Mutating a minibinder against an Mrr-like N-terminal domain

A tryptophan near the end of the target's chain offered a broad aromatic face at one edge of the binding site, which also held nonpolar, polar and basic residues. The target was a restriction system protein Mrr-like N-terminal domain-containing protein from Lactobacillaceae, and the binder had 69 residues. Every structure and every change in binding was a prediction, not a measurement.

Target sequence: MFDYTTATRDQKEEFLQDKILICLQATKQPMTNAQIREYLLKHVDELPANVTKLTTSKKGSVYSDFQIRVNMSITSLYKGGLVDHPKRGVTELTQLGKSINLNTGRKHMHKLIVEGWQK

Starting binder: MKKLTKEEKILQMRRIIGFIEDSRRNDEPIPPELISELASFVKSLGKEEVDDDVESVLKEAKELLKKLQ

Backbone model:
């Protein structure tokens, strides 16, 4: 079982990339960032109970590290061509993202993401 | 910040830029420390040998930092 608590930032983001893809494939609909986070909290058993612990920035913004890890993971999927943003605040699978089977295509997905960040 | 090669600096800057742009597009929070980190990378990369990638990422970073002012 993946140990989210002790994972590095990069390991958390890679784990979440997989889970977000599964979420969008399962729901088969566009989702907001908040809807994606809610789905993960309900369906991903590896997430610890306190994963949403809040941080307040010096400017008064309130967010959790989990929110930032999810948002970075969504951006990684976007850079890899696996999701797009049909409108503000909404994420959906591209045709490529729909085609990925993580049991057989995880390395391919990871390669797309790495290549997407290098452009 | 650990010692990074020129190529690693470029990659880290691209990741920060992409995250900030996507976060702005989606009305999501941007940790202030990432903005500071991007500014630090601009200074550090500015000391490296210039090529097309350095020039491109510096231009993007500087434009983004102005928008965030």
């Amino acid at each position: 079982m993946f140990d989210y608590t002790t994972a590095t930032r990069d390991q958390k983001e890679e784990f979440l990339q997989d889970k977000i893809l599964i979420c969008l494939q399962a729901t088969k609909q566009p989702m907001t960032n908040a809807q994606i986070r809610e789905y993960l909290l309900k369906h991903v058993d590896e997430l610890p109970a306190n994963v949403t612990k809040l941080t307040t920035s010096k400017k008064g913004s309130v967010y959790s590290d989990f929110q930032i890890r999810v948002n970075m993971s969504i951006t990684s999927l976007y850079k890899g061509g696996l999701v797009d943003h049909p409108k503000r605040g909404v994420t959906e699978l591209t045709q490529l993202g729909k085609s990925i089977n993580l049991n057989t295509g995880r390395k391919h997905m990871h390669k797309l993401i790495v290549e997407g960040w290098q452009k | 910040m650990k010692k990074l090669t020129k190529e690693e600096k470029i990659l880290q800057m691209r990741r920060i830029i992409g995250f900030i742009e996507d976060s702005r597009r989606n009305d999501e929070p941007i940790p202030p420390e990432l903005i500071s980190e991007l500014a630090s990378f601009v200074k550090s990369l500015g000391k490296e040998e210039v090529d097309d990638d350095v020039e491109s990422v510096l231009k993007e970073a500087k434009e983004l930092l102005k928008k965030l002012q």

At the start, the binder's first helix laid Leu11 against target Trp117, paired Arg15 with target Asp10 and Glu13, and set Phe19 on target Ile68, Asn71 and Met72. The following loop added Glu28, Pro29 and Pro31 to the interface. Each variant was made from the template, the best design so far.

After glutamine 12 to leucine and arginine 14 to glutamine, the binder was predicted to hold the target far more loosely than the template did. Binder Gln12 had only grazed target Arg9, whereas Arg14 had hydrogen-bonded to the target's Gln118 backbone and leaned on its Lys119. Losing that reach may have mattered, but the variant could not be placed reliably. The template stayed.

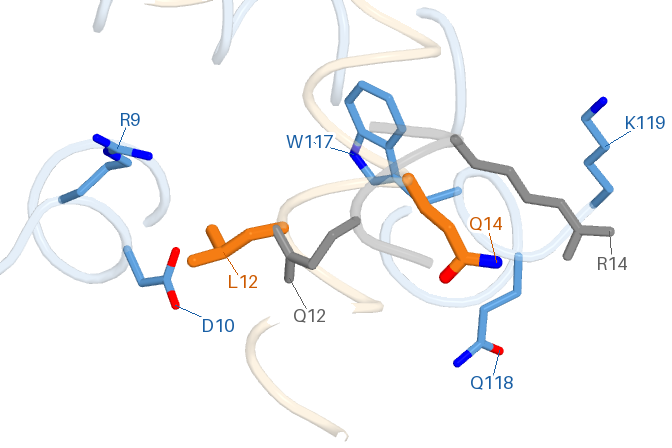
Arginine 14 to glutamine and glutamine 12 to leucine, with old side chains gray, new ones orange, and target residues including Arg9 and Gln118 blue. These views use one predicted model apiece and draw its polar contacts as dashes; the text follows the consensus of the predictions, so the two can differ.

In the modelled complex, the variant with leucine 11 to tyrosine and glutamate 33 to tyrosine bound more favorably than the template. Where leucine had met target Trp117, Tyr11 also covered Val114 and Gln118. Position 33 exchanged a faint contact with target Tyr63 for a hydrogen bond to Arg69, and binder Glu37 gained a salt bridge to target Arg9, although binder Asp22 left target His85. Either tyrosine could have helped, and both entered the template.

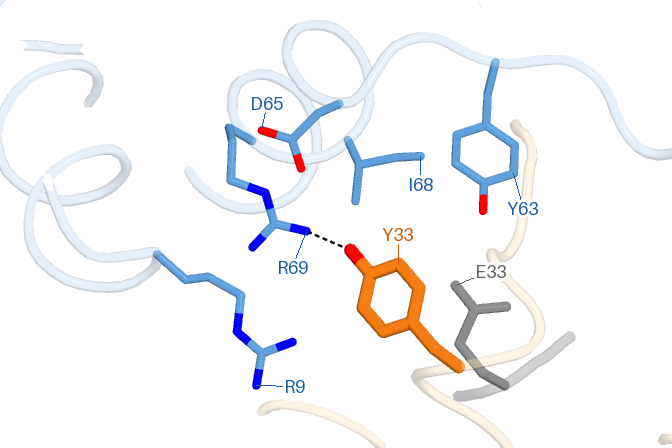
Glutamate 33 to tyrosine, near target Tyr63 and Arg69.

Following proline 32 to aspartate and glutamate 55 to lysine, the target was predicted to be bound better than by the template. Asp32 kept proline's contact with target Ser57 and added Lys58, hydrogen-bonding to its backbone, while the backbone of binder Leu68 bonded to target Lys59. An acid plausibly suited this lysine-bearing loop, though Lys55, without lasting target contact, may have contributed indirectly. Both mutations were kept.

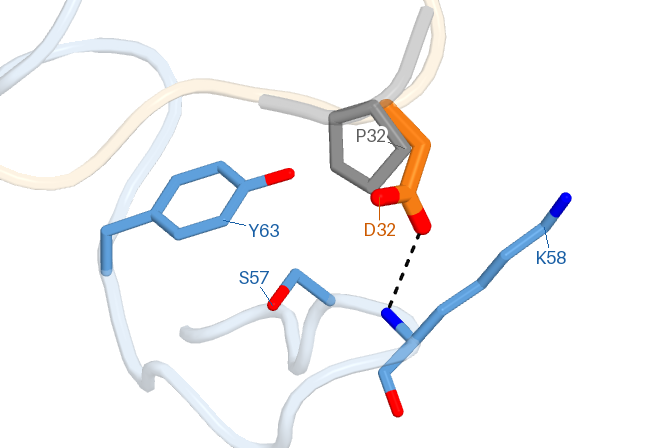
Proline 32 to aspartate, near target Ser57 and Lys58.

After tyrosine 33 to asparagine and leucine 34 to glutamine, the binder's computed hold was looser than the template's. Asn33 lost the hydrogen bond to target Arg69, probably because it was too short, while Gln34 skimmed target Arg9 as leucine had. Contacts gained elsewhere did not compensate, and the pair was dropped.

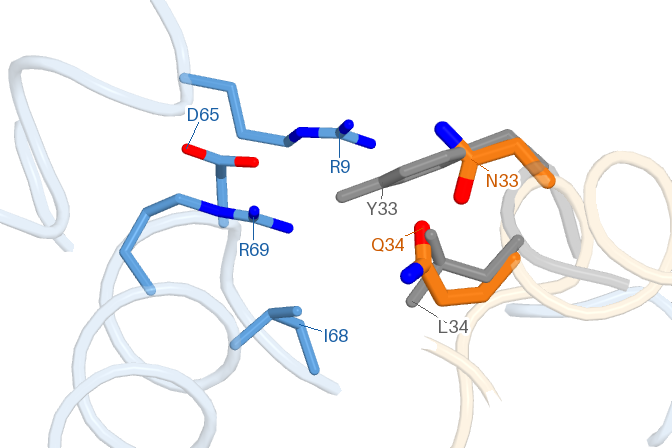
Tyrosine 33 to asparagine and leucine 34 to glutamine, near target Arg9 and Arg69.

In simulation, the variant with glutamate 28 to methionine and glutamate 37 to aspartate bound far less favorably. Glu28 had hydrogen-bonded to target Asn33, Gln67 and Asn71, whose amides are natural partners for a carboxylate; methionine merely rested against Asn71. The shorter Asp37 lost the salt bridge to target Arg9. Either loss could explain the result, and neither mutation was kept.

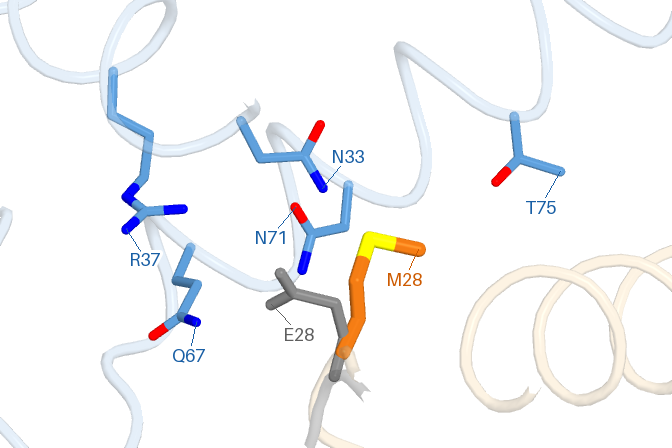
Glutamate 28 to methionine, near target Asn33, Gln67 and Asn71.

Following arginine 15 to aspartate and proline 31 to isoleucine, predicted binding was far worse than the template's. No trustworthy complex emerged, leaving only the old contacts as clues. An acid replacing Arg15 would likely repel target Asp10 and Glu13, and removing Pro31 may have spoiled the fit against target Tyr63 and Ile68. Both were discarded.

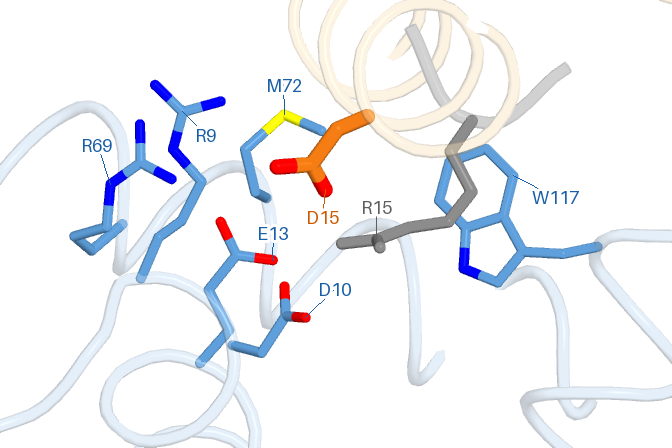
Arginine 15 to aspartate, near target Asp10, Glu13 and Trp117.

After aspartate 22 to alanine and asparagine 26 to aspartate, the binder was expected to hold on more tightly than the template. Ala22 gave up a hydrogen bond to target Thr75, and Asp26 preserved asparagine's bond to the backbone of target Gly89. These contacts did not explain the gain, although the relocated negative charge may have suited nearby target Arg88. This variant became the template.

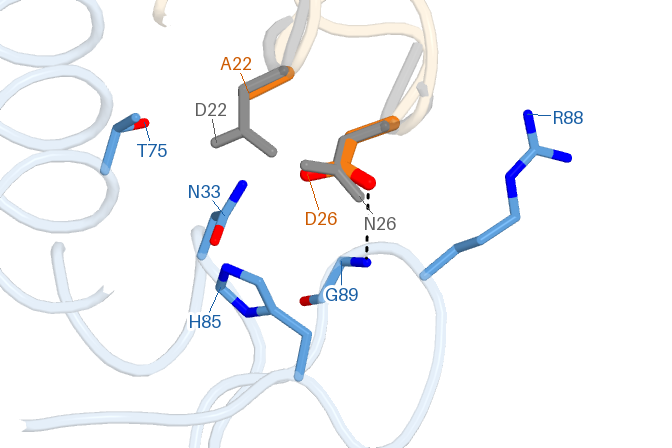
Asparagine 26 to aspartate and aspartate 22 to alanine, near target Thr75, Arg88 and Gly89.

When modelled, the variant with phenylalanine 41 to leucine and glutamate 63 to alanine bound about as favorably as the template. Neither position engaged the target consistently before or after, and a new contact between binder Tyr33 and target Arg9 brought no evident benefit. The template stayed.

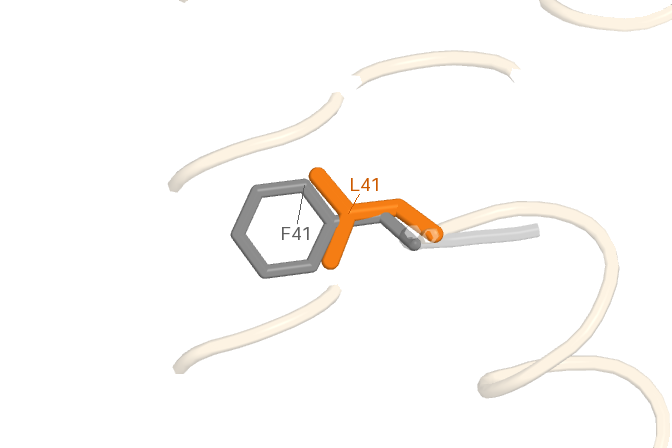
Phenylalanine 41 to leucine, with no target residue close enough to draw.

Following arginine 14 to alanine and proline 29 to arginine, the target was predicted to be bound far worse. In this template Arg14 only brushed target Trp117 and Gln118, while Pro29 nestled against target Tyr63, Gln67 and Ile68. A long, charged side chain may have fitted poorly in proline's place, but the variant's position was too uncertain to tell. It was set aside.

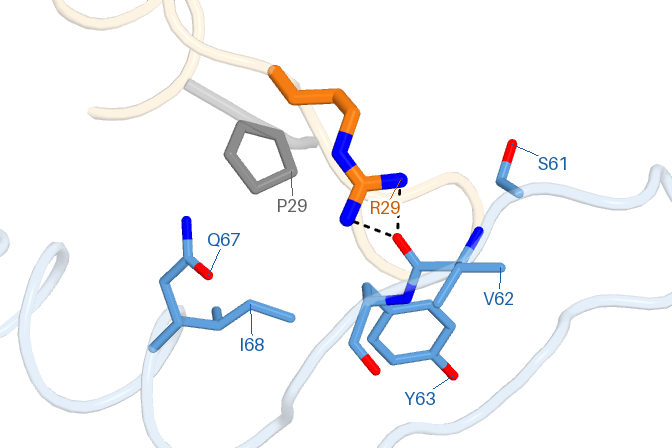
Proline 29 to arginine, near target Tyr63, Gln67 and Ile68.

After arginine 24 to proline and glutamate 28 to aspartate, the binder's predicted grip was far looser. Asp28 retained the hydrogen bonds to target Asn33, Gln67 and Asn71, and position 24 newly met target Gly89. However, binder Pro29 left target Ile68, and binder Asp32 no longer lay against target Ser57 and Lys58. Proline may have distorted the helix, or the shorter acid may have pulled the loop out of place. Neither was kept.

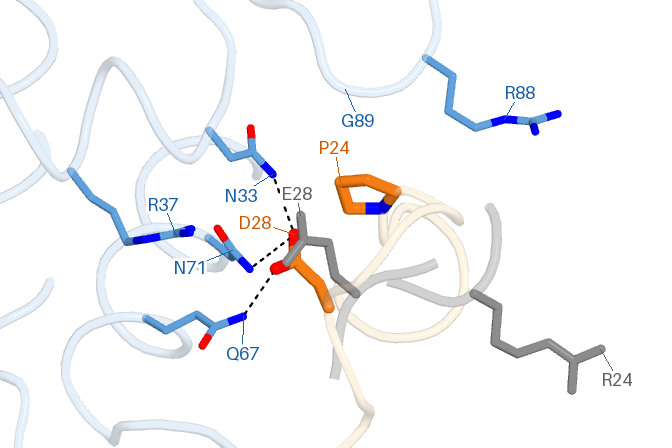
Glutamate 28 to aspartate and arginine 24 to proline, near target Asn33, Gln67, Asn71 and Gly89.

In simulation, the variant with serine 36 to aspartate and glutamine 69 to alanine bound about as favorably as the template. Neither original residue had a lasting partner on the target, and afterwards only Ala69 grazed target Lys59. The template was retained.

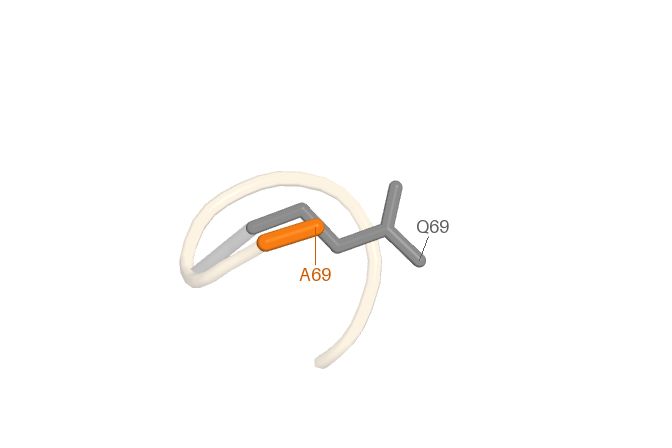
Glutamine 69 to alanine, with no target residue near enough to show.

Following lysine 43 to valine, again with glutamine 69 to alanine, the target was expected to be bound about as well as before. Position 43 stayed out of the interface, Ala69 skimmed target Lys59, and binder Tyr33 met target Arg9. Neither mutation was adopted.

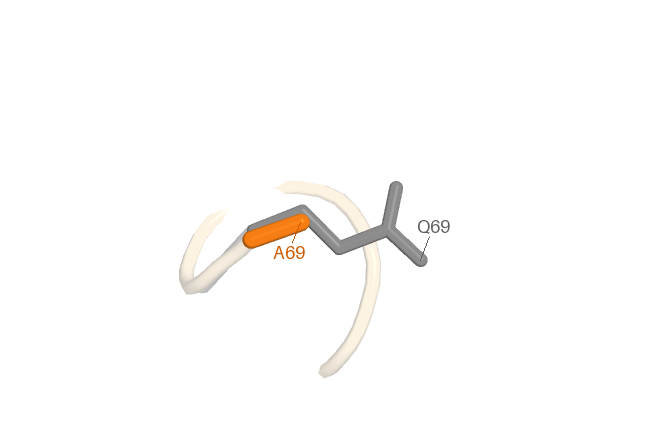
Glutamine 69 to alanine, with no target residue within drawing range.

After glutamate 8 to alanine with glutamine 69 to alanine, the modelled binder held on about as tightly as the template. Position 8 had no persistent target contact in either form, and the faint touch of Ala69 on target Lys59 again seemed unimportant. The template stood.

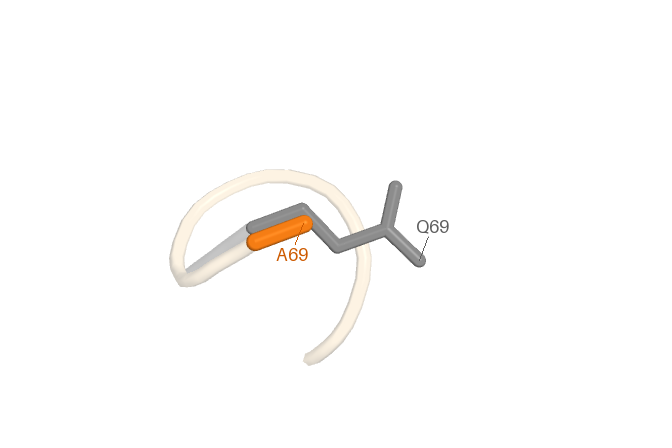
Glutamine 69 to alanine, with the target too distant to draw.

In the computed complex, the variant with leucine 34 to methionine and leucine 68 to isoleucine bound about as favorably as the template. Position 34 traded glancing contacts with target Arg9 and Ile68 for equally light ones with Ile68, Arg69 and Met72. The binder's own residue 68 kept its bond to target Lys59, understandably, since that bond used the backbone. Neither mutation was carried forward.

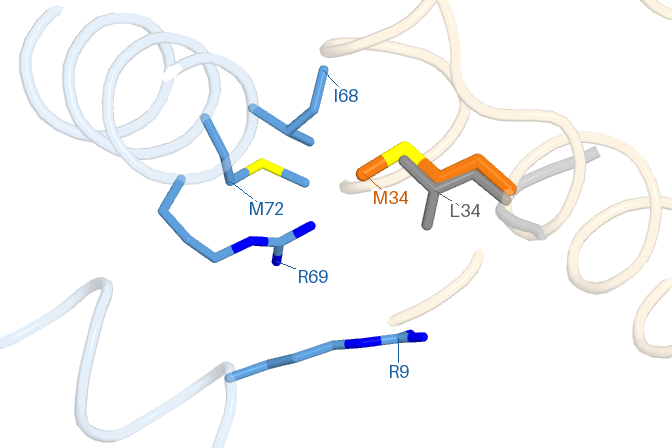
Leucine 34 to methionine, near target Ile68, Arg69 and Met72.

Following arginine 14 to tyrosine and proline 29 to asparagine, predicted binding was far worse. Tyr14 remained marginal beside target Trp117. Asn29 hydrogen-bonded to the backbone of target Val62 but abandoned proline's seat on Tyr63, Gln67 and Ile68, and the binder lost its bonds to target Lys58 and Lys59. New hydrogen bonds elsewhere apparently could not replace that fit, and the template stayed.

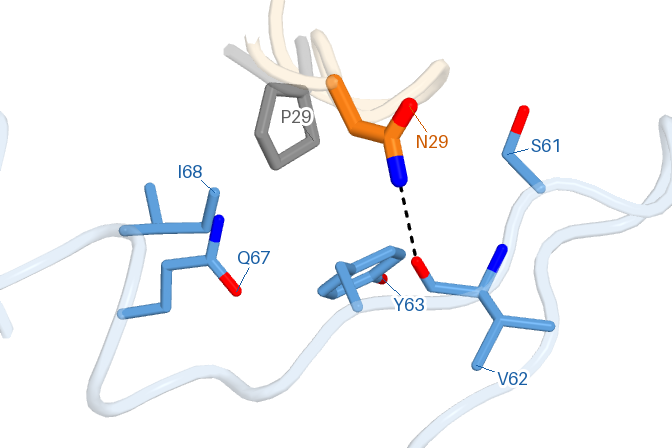
Proline 29 to asparagine, near target Val62, Tyr63, Gln67 and Ile68.

After phenylalanine 19 to leucine and arginine 25 to leucine, the binder was predicted to hold on about as tightly as the template. Leu19 still met target Asn71 and Met72, though both it and binder Pro29 lost target Ile68. Leu25 preserved the backbone hydrogen bond to target Arg88 and also lay against that residue. Gains and losses may have cancelled, and the template was unchanged.

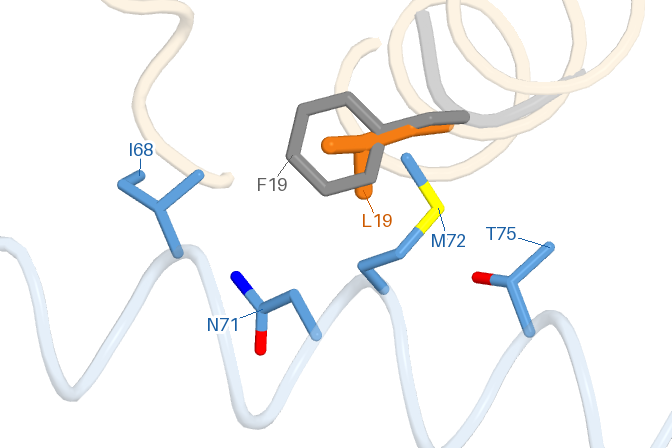
Phenylalanine 19 to leucine, near target Ile68, Asn71 and Met72.

The best design overall carried Tyr11, Ala22, Asp26, Asp32, Tyr33 and Lys55, and was predicted to bind far better than the starting binder.

Final binder: MKKLTKEEKIYQMRRIIGFIEASRRDDEPIPDYLISELASFVKSLGKEEVDDDVKSVLKEAKELLKKLQ

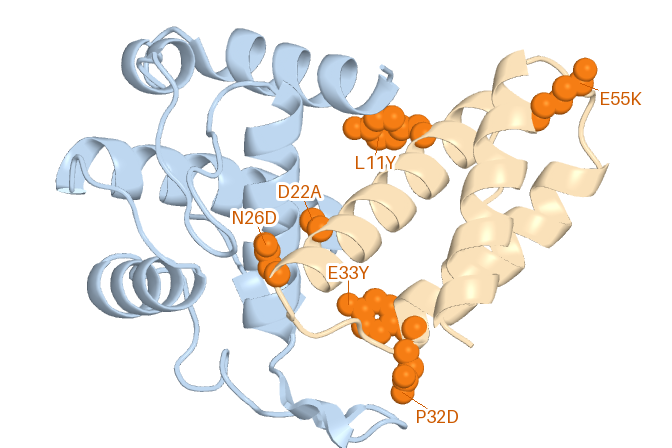
The final complex, with the target pale blue, the binder pale orange and the mutated side chains as orange spheres.

Because mutations came in pairs, the preferences of single positions remained inferences. On the binder's first helix, the predictions favored a tyrosine at 11 against target Val114, Trp117 and Gln118, an arginine at 15 for target Asp10 and Glu13, and a nonpolar side chain at 19 over target Met72. They also favored alanine at 22 together with aspartate at 26. In the loop, they favored glutamate at 28 for the target's amides, and prolines at 29 and 31 against target Tyr63 and Ile68. On the second helix, they favored aspartate at 32 beside target Lys58, tyrosine at 33 reaching target Arg69, and glutamate at 37 for target Arg9.

The predictions argued against variants that reversed the charge at binder position 15, replaced either loop proline, put proline at 24, altered Glu28, or shortened residues 33 or 37. Binder Arg14 also seemed safest left alone, since every variant lacking it fared far worse despite its light contacts in later templates. Variants confined to side chains outside or at the fringe of the interface generally changed predicted binding little.